The target is a DUF6624 domain-containing protein from Actinomycetes.

Target sequence: MGEEPADQGTEPSDLAYLIDRVRVGEKRPQLYGTQYHAPDGALVPRPIEDREHLDERRAQVGLEPHADYDRSMHELHG

Starting minibinder sequence: SEREELRRALREARRLYRRLEEEMEGEGVSAFKRLVRRILREVIEELEELERMDEEAEEDARWRFYFRQNELLVEMLMEIMRRQQ

A model of the two together, with the target as the first chain:
Amino acid sequence: MGEEPADQGTEPSDLAYLIDRVRVGEKRPQLYGTQYHAPDGALVPRPIEDREHLDERRAQVGLEPHADYDRSMHELHG
Amino acid sequence: SEREELRRALREARRLYRRLEEEMEGEGVSAFKRLVRRILREVIEELEELERMDEEAEEDARWRFYFRQNELLVEMLMEIMRRQQ
């Protein structure tokens, strides 16, 4: 595929979201903690692979610490 | 209404899916386009399931969460594909 999308291409954080969406669809634990569900009415992240290094992976793609994202999700969706 | 917004999101997702299918039919297919198509198919199926639920379901916070999550994903994919052009 010809052109390099270096400047106007997909943001790394958008790619992280897409990667997690694919993994969730495959019933695999996600890498970046971007996908949530509400199995009993409580909003929680779907399973996450290697939570010890989660924030390191998120930082590498420009995402804020997961605890901050989780707080925002609960404030937005309660 | 949120049901009308859902139908709009579904129409946009189907339009993008058809366009992507046409692009893939004519040329070699990038791994990225196959990924987007796969996600779109799942999003469409989820939106269709939500559409089939009755009006009472729309008052459920889970219905709204899943609807909005899929709607935002459609918008994200549309923007990503637009930039890839």

Every structure and binding effect described here is a computer prediction, not a measurement.

## Variant 1

The binder receives asparagine in place of Leu35, which rests against target Val22, and phenylalanine in place of Ile80, which grazes target Thr10, Asp14 and Leu18. The variant is predicted to bind far worse than the starting design, which remains the reference. No reliable bound arrangement emerges. Lost hydrophobic contact at 35 or crowding at 80 could be responsible.

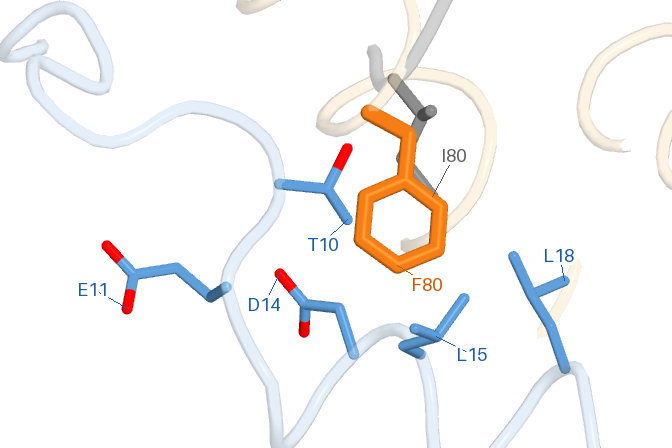
Phenylalanine (new, orange) in place of binder Ile80 (old, gray), with target Thr10, Asp14 and Leu18 (blue). In every panel, a dashed line is a polar contact in that particular model; only those that persist from model to model count as bonds in the text.

## Variant 2

The edit is isoleucine in place of binder Leu77, which contacts target Leu18. It is predicted to improve binding, and this design becomes the reference. Ile77 keeps the contact, while binder Gln69 gains a hydrogen bond to the backbone of target Tyr36. The two side chains are isomers, so shape probably accounts for the gain.

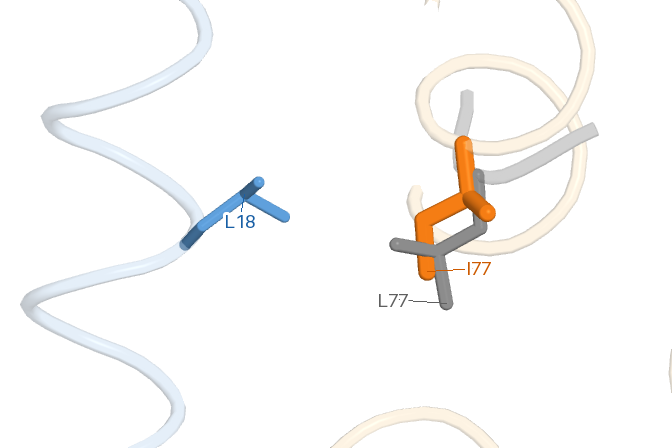
Isoleucine in place of binder Leu77, beside target Leu18.

## Variant 3

Histidine goes in place of binder Phe65, whose ring lies against target Tyr36, Leu43, Met73 and His77. The modelled interaction gets much weaker. His65 has the same neighbours, and binder Asn70 even gains a hydrogen bond to target Arg21, so contacts alone do not explain the drop. Partly burying a polar ring may be costly.

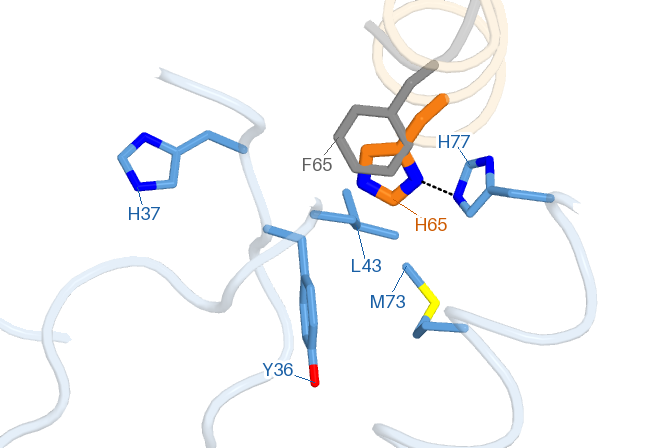
Histidine in place of binder Phe65, with target Tyr36, Leu43, Met73 and His77.

## Variant 4

Tyrosine in place of binder Ile39, which touches target Leu18 and Val22, accompanies histidine in place of Phe65, at the target's Tyr36 patch. The pair ranks far below the reference. The binder cannot be placed with confidence. Since His65 is already unfavourable alone, the tyrosine's share is unclear.

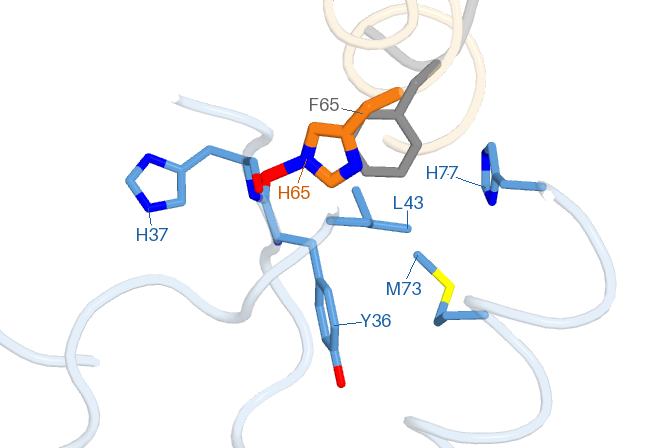
Histidine in place of binder Phe65, near target Tyr36, Leu43, Met73 and His77.

## Variant 5

This variant has threonine in place of binder Glu46, a salt-bridge partner of target Arg21. The edit is expected to hurt greatly. Short and uncharged, Thr46 hardly reaches the arginine, and binder Gln69 loses its hydrogen bond. New contacts from binder Asn70 and Leu72 apparently cannot make up for the missing charge pair.

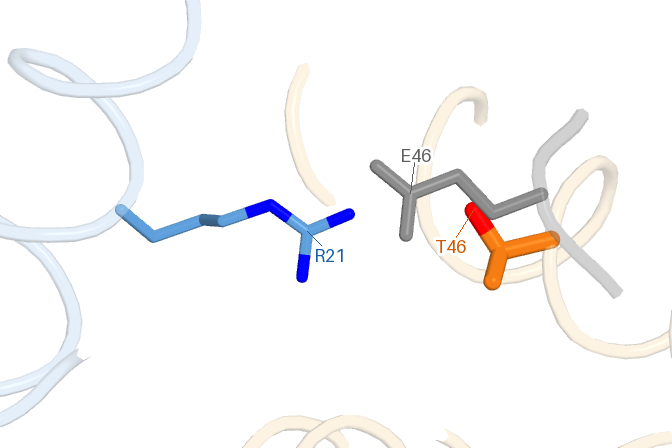
Threonine in place of binder Glu46, with target Arg21.

## Variant 6

Asparagine stands in place of binder Met76, which lies against target Asp14 and Tyr17. This is predicted to impair binding. Asn76 only brushes those residues. Although the binder gains contacts elsewhere, a short polar amide probably covers the tyrosine ring less well than a nonpolar side chain.

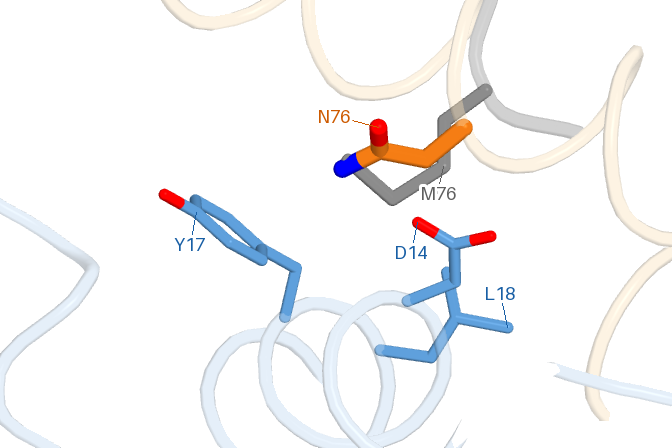
Asparagine in place of binder Met76, with target Asp14, Tyr17 and Leu18.

## Variant 7

The binder takes valine in place of Glu42, which forms a salt bridge with target Arg21, and glutamate in place of Gln69, which hydrogen-bonds to the backbone of target Tyr36. The variant ranks far lower, and its placement on the target is uncertain. Glutamate lacks glutamine's hydrogen-bond donor, which may matter, but the two edits cannot be separated.

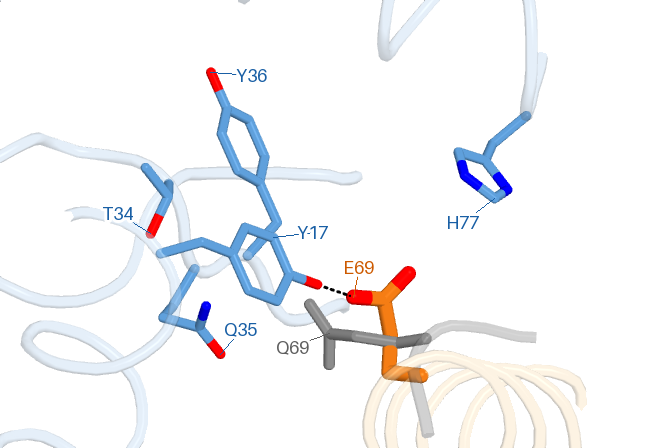
Glutamate in place of binder Gln69, with target Tyr17, Gln35 and Tyr36.

## Variant 8

Phenylalanine goes in place of binder Ile39, next to target Leu18 and Val22. With it comes tryptophan in place of Tyr66, which touches target His37 and hydrogen-bonds to the backbone of target Ala38. The modelled interaction gets weaker.

Phe39 meets target Leu18 and Arg21, while Trp66 finds no lasting partner. The binder also loses its Glu42 salt bridge and Gln69 hydrogen bond, suggesting that one or both larger side chains disturb the fit.

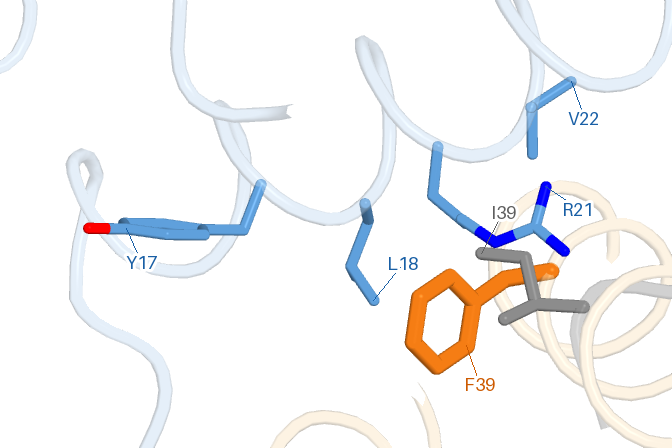
Phenylalanine in place of binder Ile39, with target Leu18, Arg21 and Val22.

## Variant 9

Here phenylalanine is in place of binder Ile77, a neighbour of target Leu18. The design is predicted to bind far worse and yields no dependable complex. A rigid ring may be too bulky for a space that accommodates leucine or isoleucine.

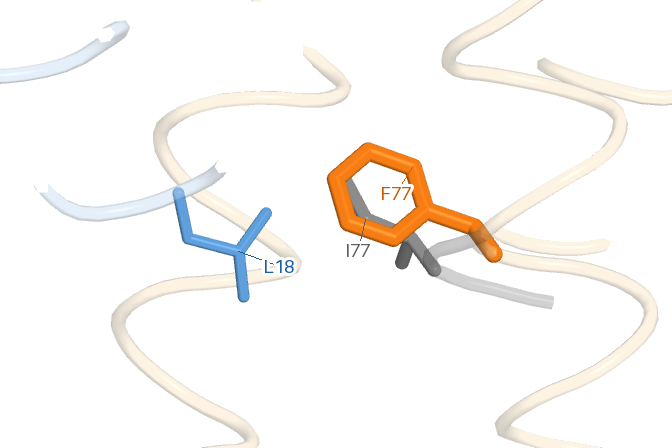
Phenylalanine in place of binder Ile77, with target Leu18.

## Variant 10

The edit is methionine in place of binder Glu46, which pairs with target Arg21. It is predicted to impair binding severely. Met46 makes no consistent target contact, and binder Gln69 again loses its hydrogen bond. Taken with the threonine result, this points to a need for negative charge that length alone cannot meet.

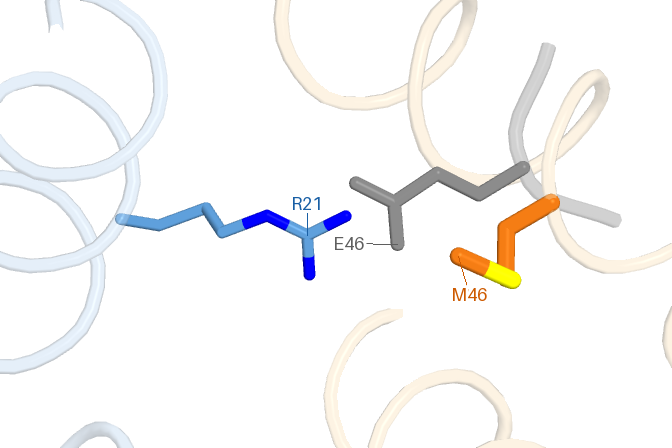
Methionine in place of binder Glu46, with target Arg21.

## Variant 11

Methionine goes in place of binder Arg83, which forms a salt bridge with target Glu11. The variant ranks lower. Met83 leans on target Gly9 instead, probably a poor exchange for a positive charge beside this acidic loop.

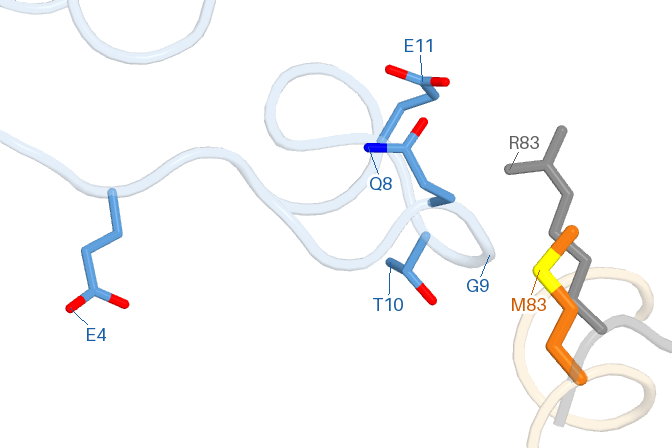
Methionine in place of binder Arg83, with target Gly9, Thr10 and Glu11.

## Variant 12

The binder carries valine in place of Ile39, which contacts target Leu18 and Val22. The modelled interaction gets much stronger, making this the reference. Val39 lies against target Leu18 and Arg21, while binder Phe32 reaches target Thr10 and binder Arg38 reaches target Val22. Trimming one carbon may let this helix settle closer while keeping its surface hydrophobic.

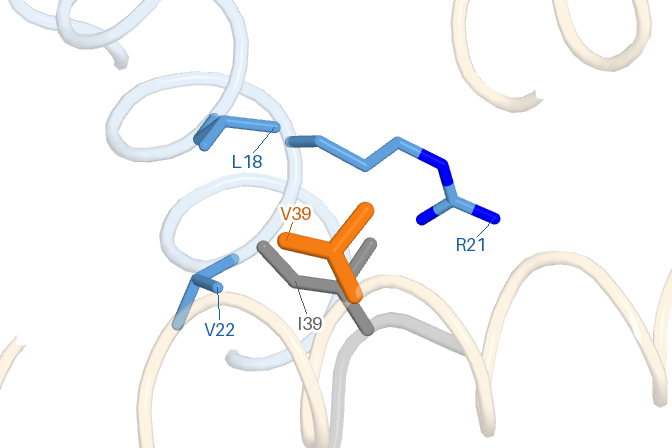
Valine in place of binder Ile39, with target Leu18, Arg21 and Val22.

## Variant 13

Leucine goes in place of binder Glu42, a salt-bridge partner of target Arg21, and valine in place of binder Phe65, which touches target Tyr36, Leu43, Met73 and His77. The variant is predicted to bind better, and both edits enter the reference.

Leu42 covers target Val22 and Gly25, while Val65 retains only target Leu43. Binder Gln69 now nestles against target Gln35 and Tyr36, though binder Tyr66 loses its hydrogen bond. The new packing may outweigh the losses, but neither edit can be credited alone.

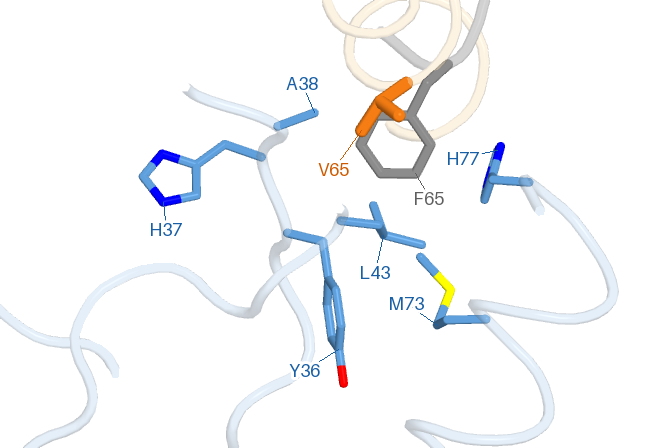
Valine in place of binder Phe65, with target Tyr36, Leu43, Met73 and His77.

## Variant 14

The binder edits are tyrosine in place of Phe32, which contacts target Thr10, Leu15 and Leu18, and phenylalanine in place of Ile77, also against Leu18. Together they are expected to hurt considerably. Both positions keep their partners and Tyr32 adds target Asp7, but binder Leu42 leaves target Gly25. These small shifts explain little, although variant 9 makes Phe77 the likelier cause.

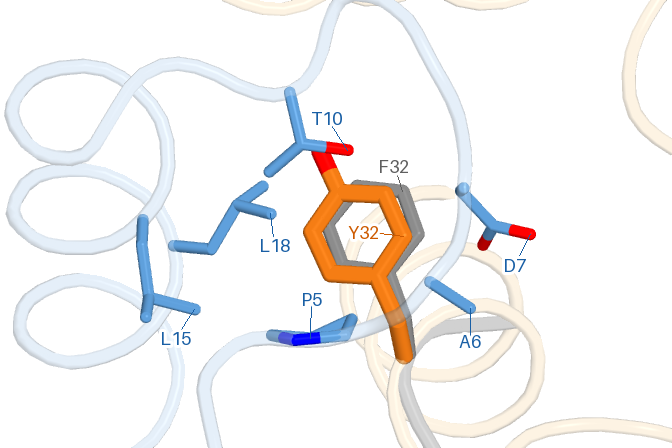
Tyrosine in place of binder Phe32, with target Asp7, Thr10, Leu15 and Leu18.

## Variant 15

Histidine stands in place of binder Val65, which touches target Leu43. The design is predicted to bind worse. His65 contacts target Leu43 and Tyr36 and hydrogen-bonds to the latter's backbone, while binder Gln69 stops packing against that tyrosine. As in variant 3, the site seems to prefer a nonpolar side chain.

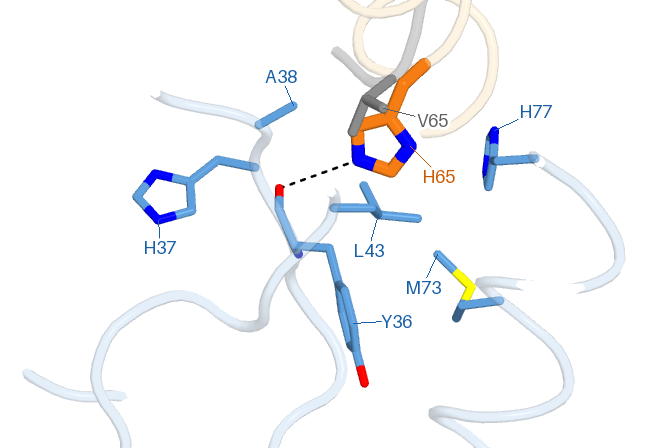
Histidine in place of binder Val65, with target Tyr36 and Leu43.

## Variant 16

The binder receives leucine in place of Ser30, a loop residue with no regular target partner, and tyrosine in place of Val36, which grazes target Leu18. The variant ranks lower. Leu30 stays unengaged, while binder Tyr36 hydrogen-bonds to target Thr10 and presses on target Leu18. Binder Phe32 loses its own contact with that leucine, so the rings may compete, though an effect of the loop edit is not excluded.

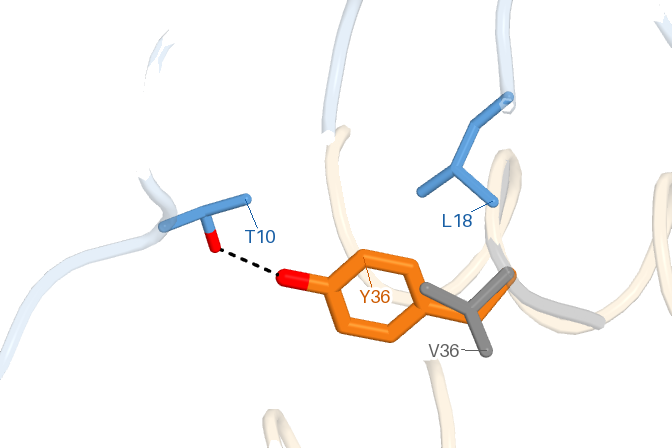
Tyrosine in place of binder Val36, with target Thr10 and Leu18.

## Variant 17

Glutamate goes in place of binder Ile77, which rests on target Leu18. The edit is predicted to impair binding sharply, leaving no trustworthy bound structure. Burying a charge against leucine probably strips away water without supplying a polar partner.

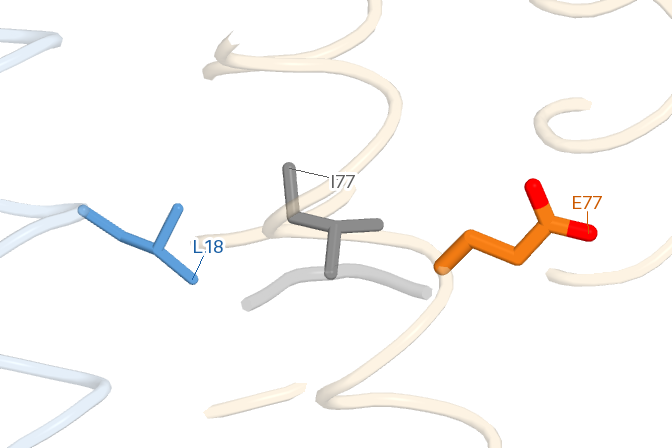
Glutamate in place of binder Ile77, with target Leu18.

## Variant 18

The binder has glutamate in place of Met53, a loop residue without stable target contact, and isoleucine in place of Met76, which touches target Asp14 and Tyr17. The pair is expected to help and joins the reference.

Glu53 remains unengaged, and Ile76 keeps both partners. Binder Tyr66 gains a hydrogen bond to target Arg46, and binder Val65 and Leu72 reach target Tyr36 and Tyr17, respectively. Binder Leu42 and Arg62 let go of target Val22 and Ala38. The less flexible isoleucine may seat the helix better, but its effect is not isolated.

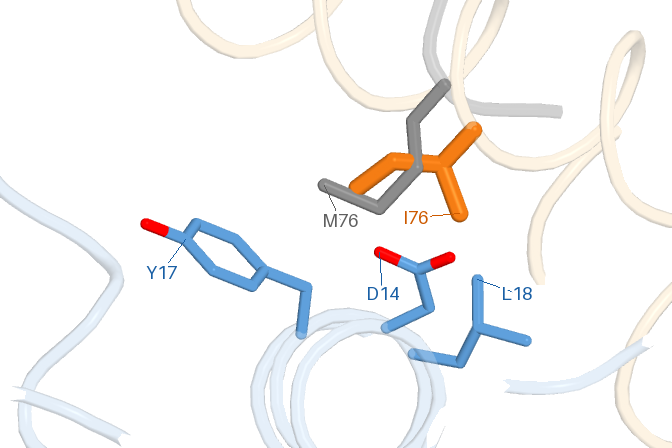
Isoleucine in place of binder Met76, with target Asp14, Tyr17 and Leu18.

## Variant 19

The edit is leucine in place of binder Phe67, which has no persistent target contact. Predicted binding is essentially unchanged, and the reference stands. Leu67 does not engage the target either, which probably explains the tolerance.

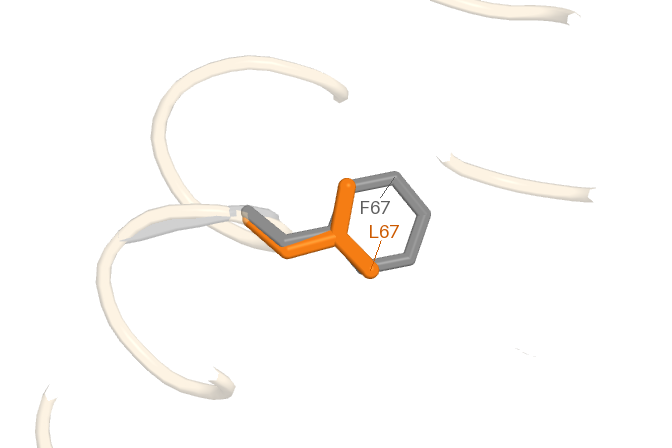
Leucine in place of binder Phe67, with no target residue near enough to show.

## What the predictions favour

The best design is variant 18, carrying Val39, Leu42, Glu53, Val65, Ile76 and Ile77. It is predicted to bind far better than the starting design, with a confidently modelled interface.

Final sequence: SEREELRRALREARRLYRRLEEEMEGEGVSAFKRLVRRVLRLVIEELEELEREDEEAEEDARWRVYFRQNELLVEIIMEIMRRQQ

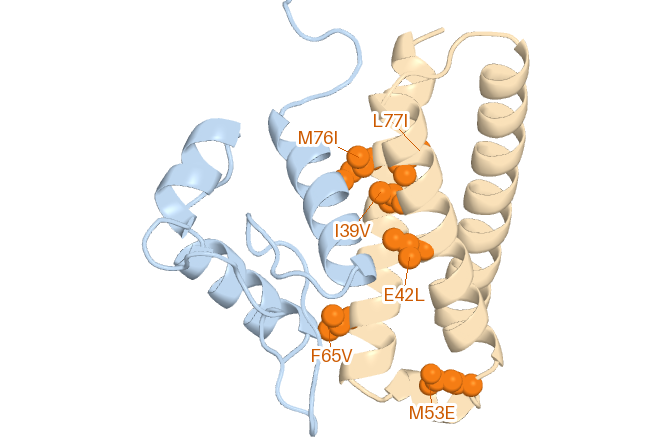
The final complex, with the target pale blue, the binder pale orange and side chains that differ from the start as orange spheres.

The predictions favour a closely fitted hydrophobic face against the target helix bearing Tyr17, Leu18 and Val22. Binder Phe32, Leu35, Val39 and Ile77 surround target Leu18, while binder Leu72, Leu73 and Ile76 cover target Tyr17. Compact, branched side chains have the clearest support at 39 and 77. Binder Leu42, Val65 and Ile76 fit the same nonpolar pattern, though each arrives with another edit.

Around this core, the favoured binder keeps specific polar partners: Glu46 for target Arg21, Arg83 for target Asp7 and Glu11, Gln69 for the backbone of target Tyr36, and Tyr66 for target Arg46. Single edits support the negative charge at 46 and the positive charge at 83.

The predictions argue against removing either charge, and against phenylalanine or glutamate at 77, histidine at 65 and asparagine at 76. Aromatic rings at binder positions 36 and 39 are also suspect, although they appear only in paired edits.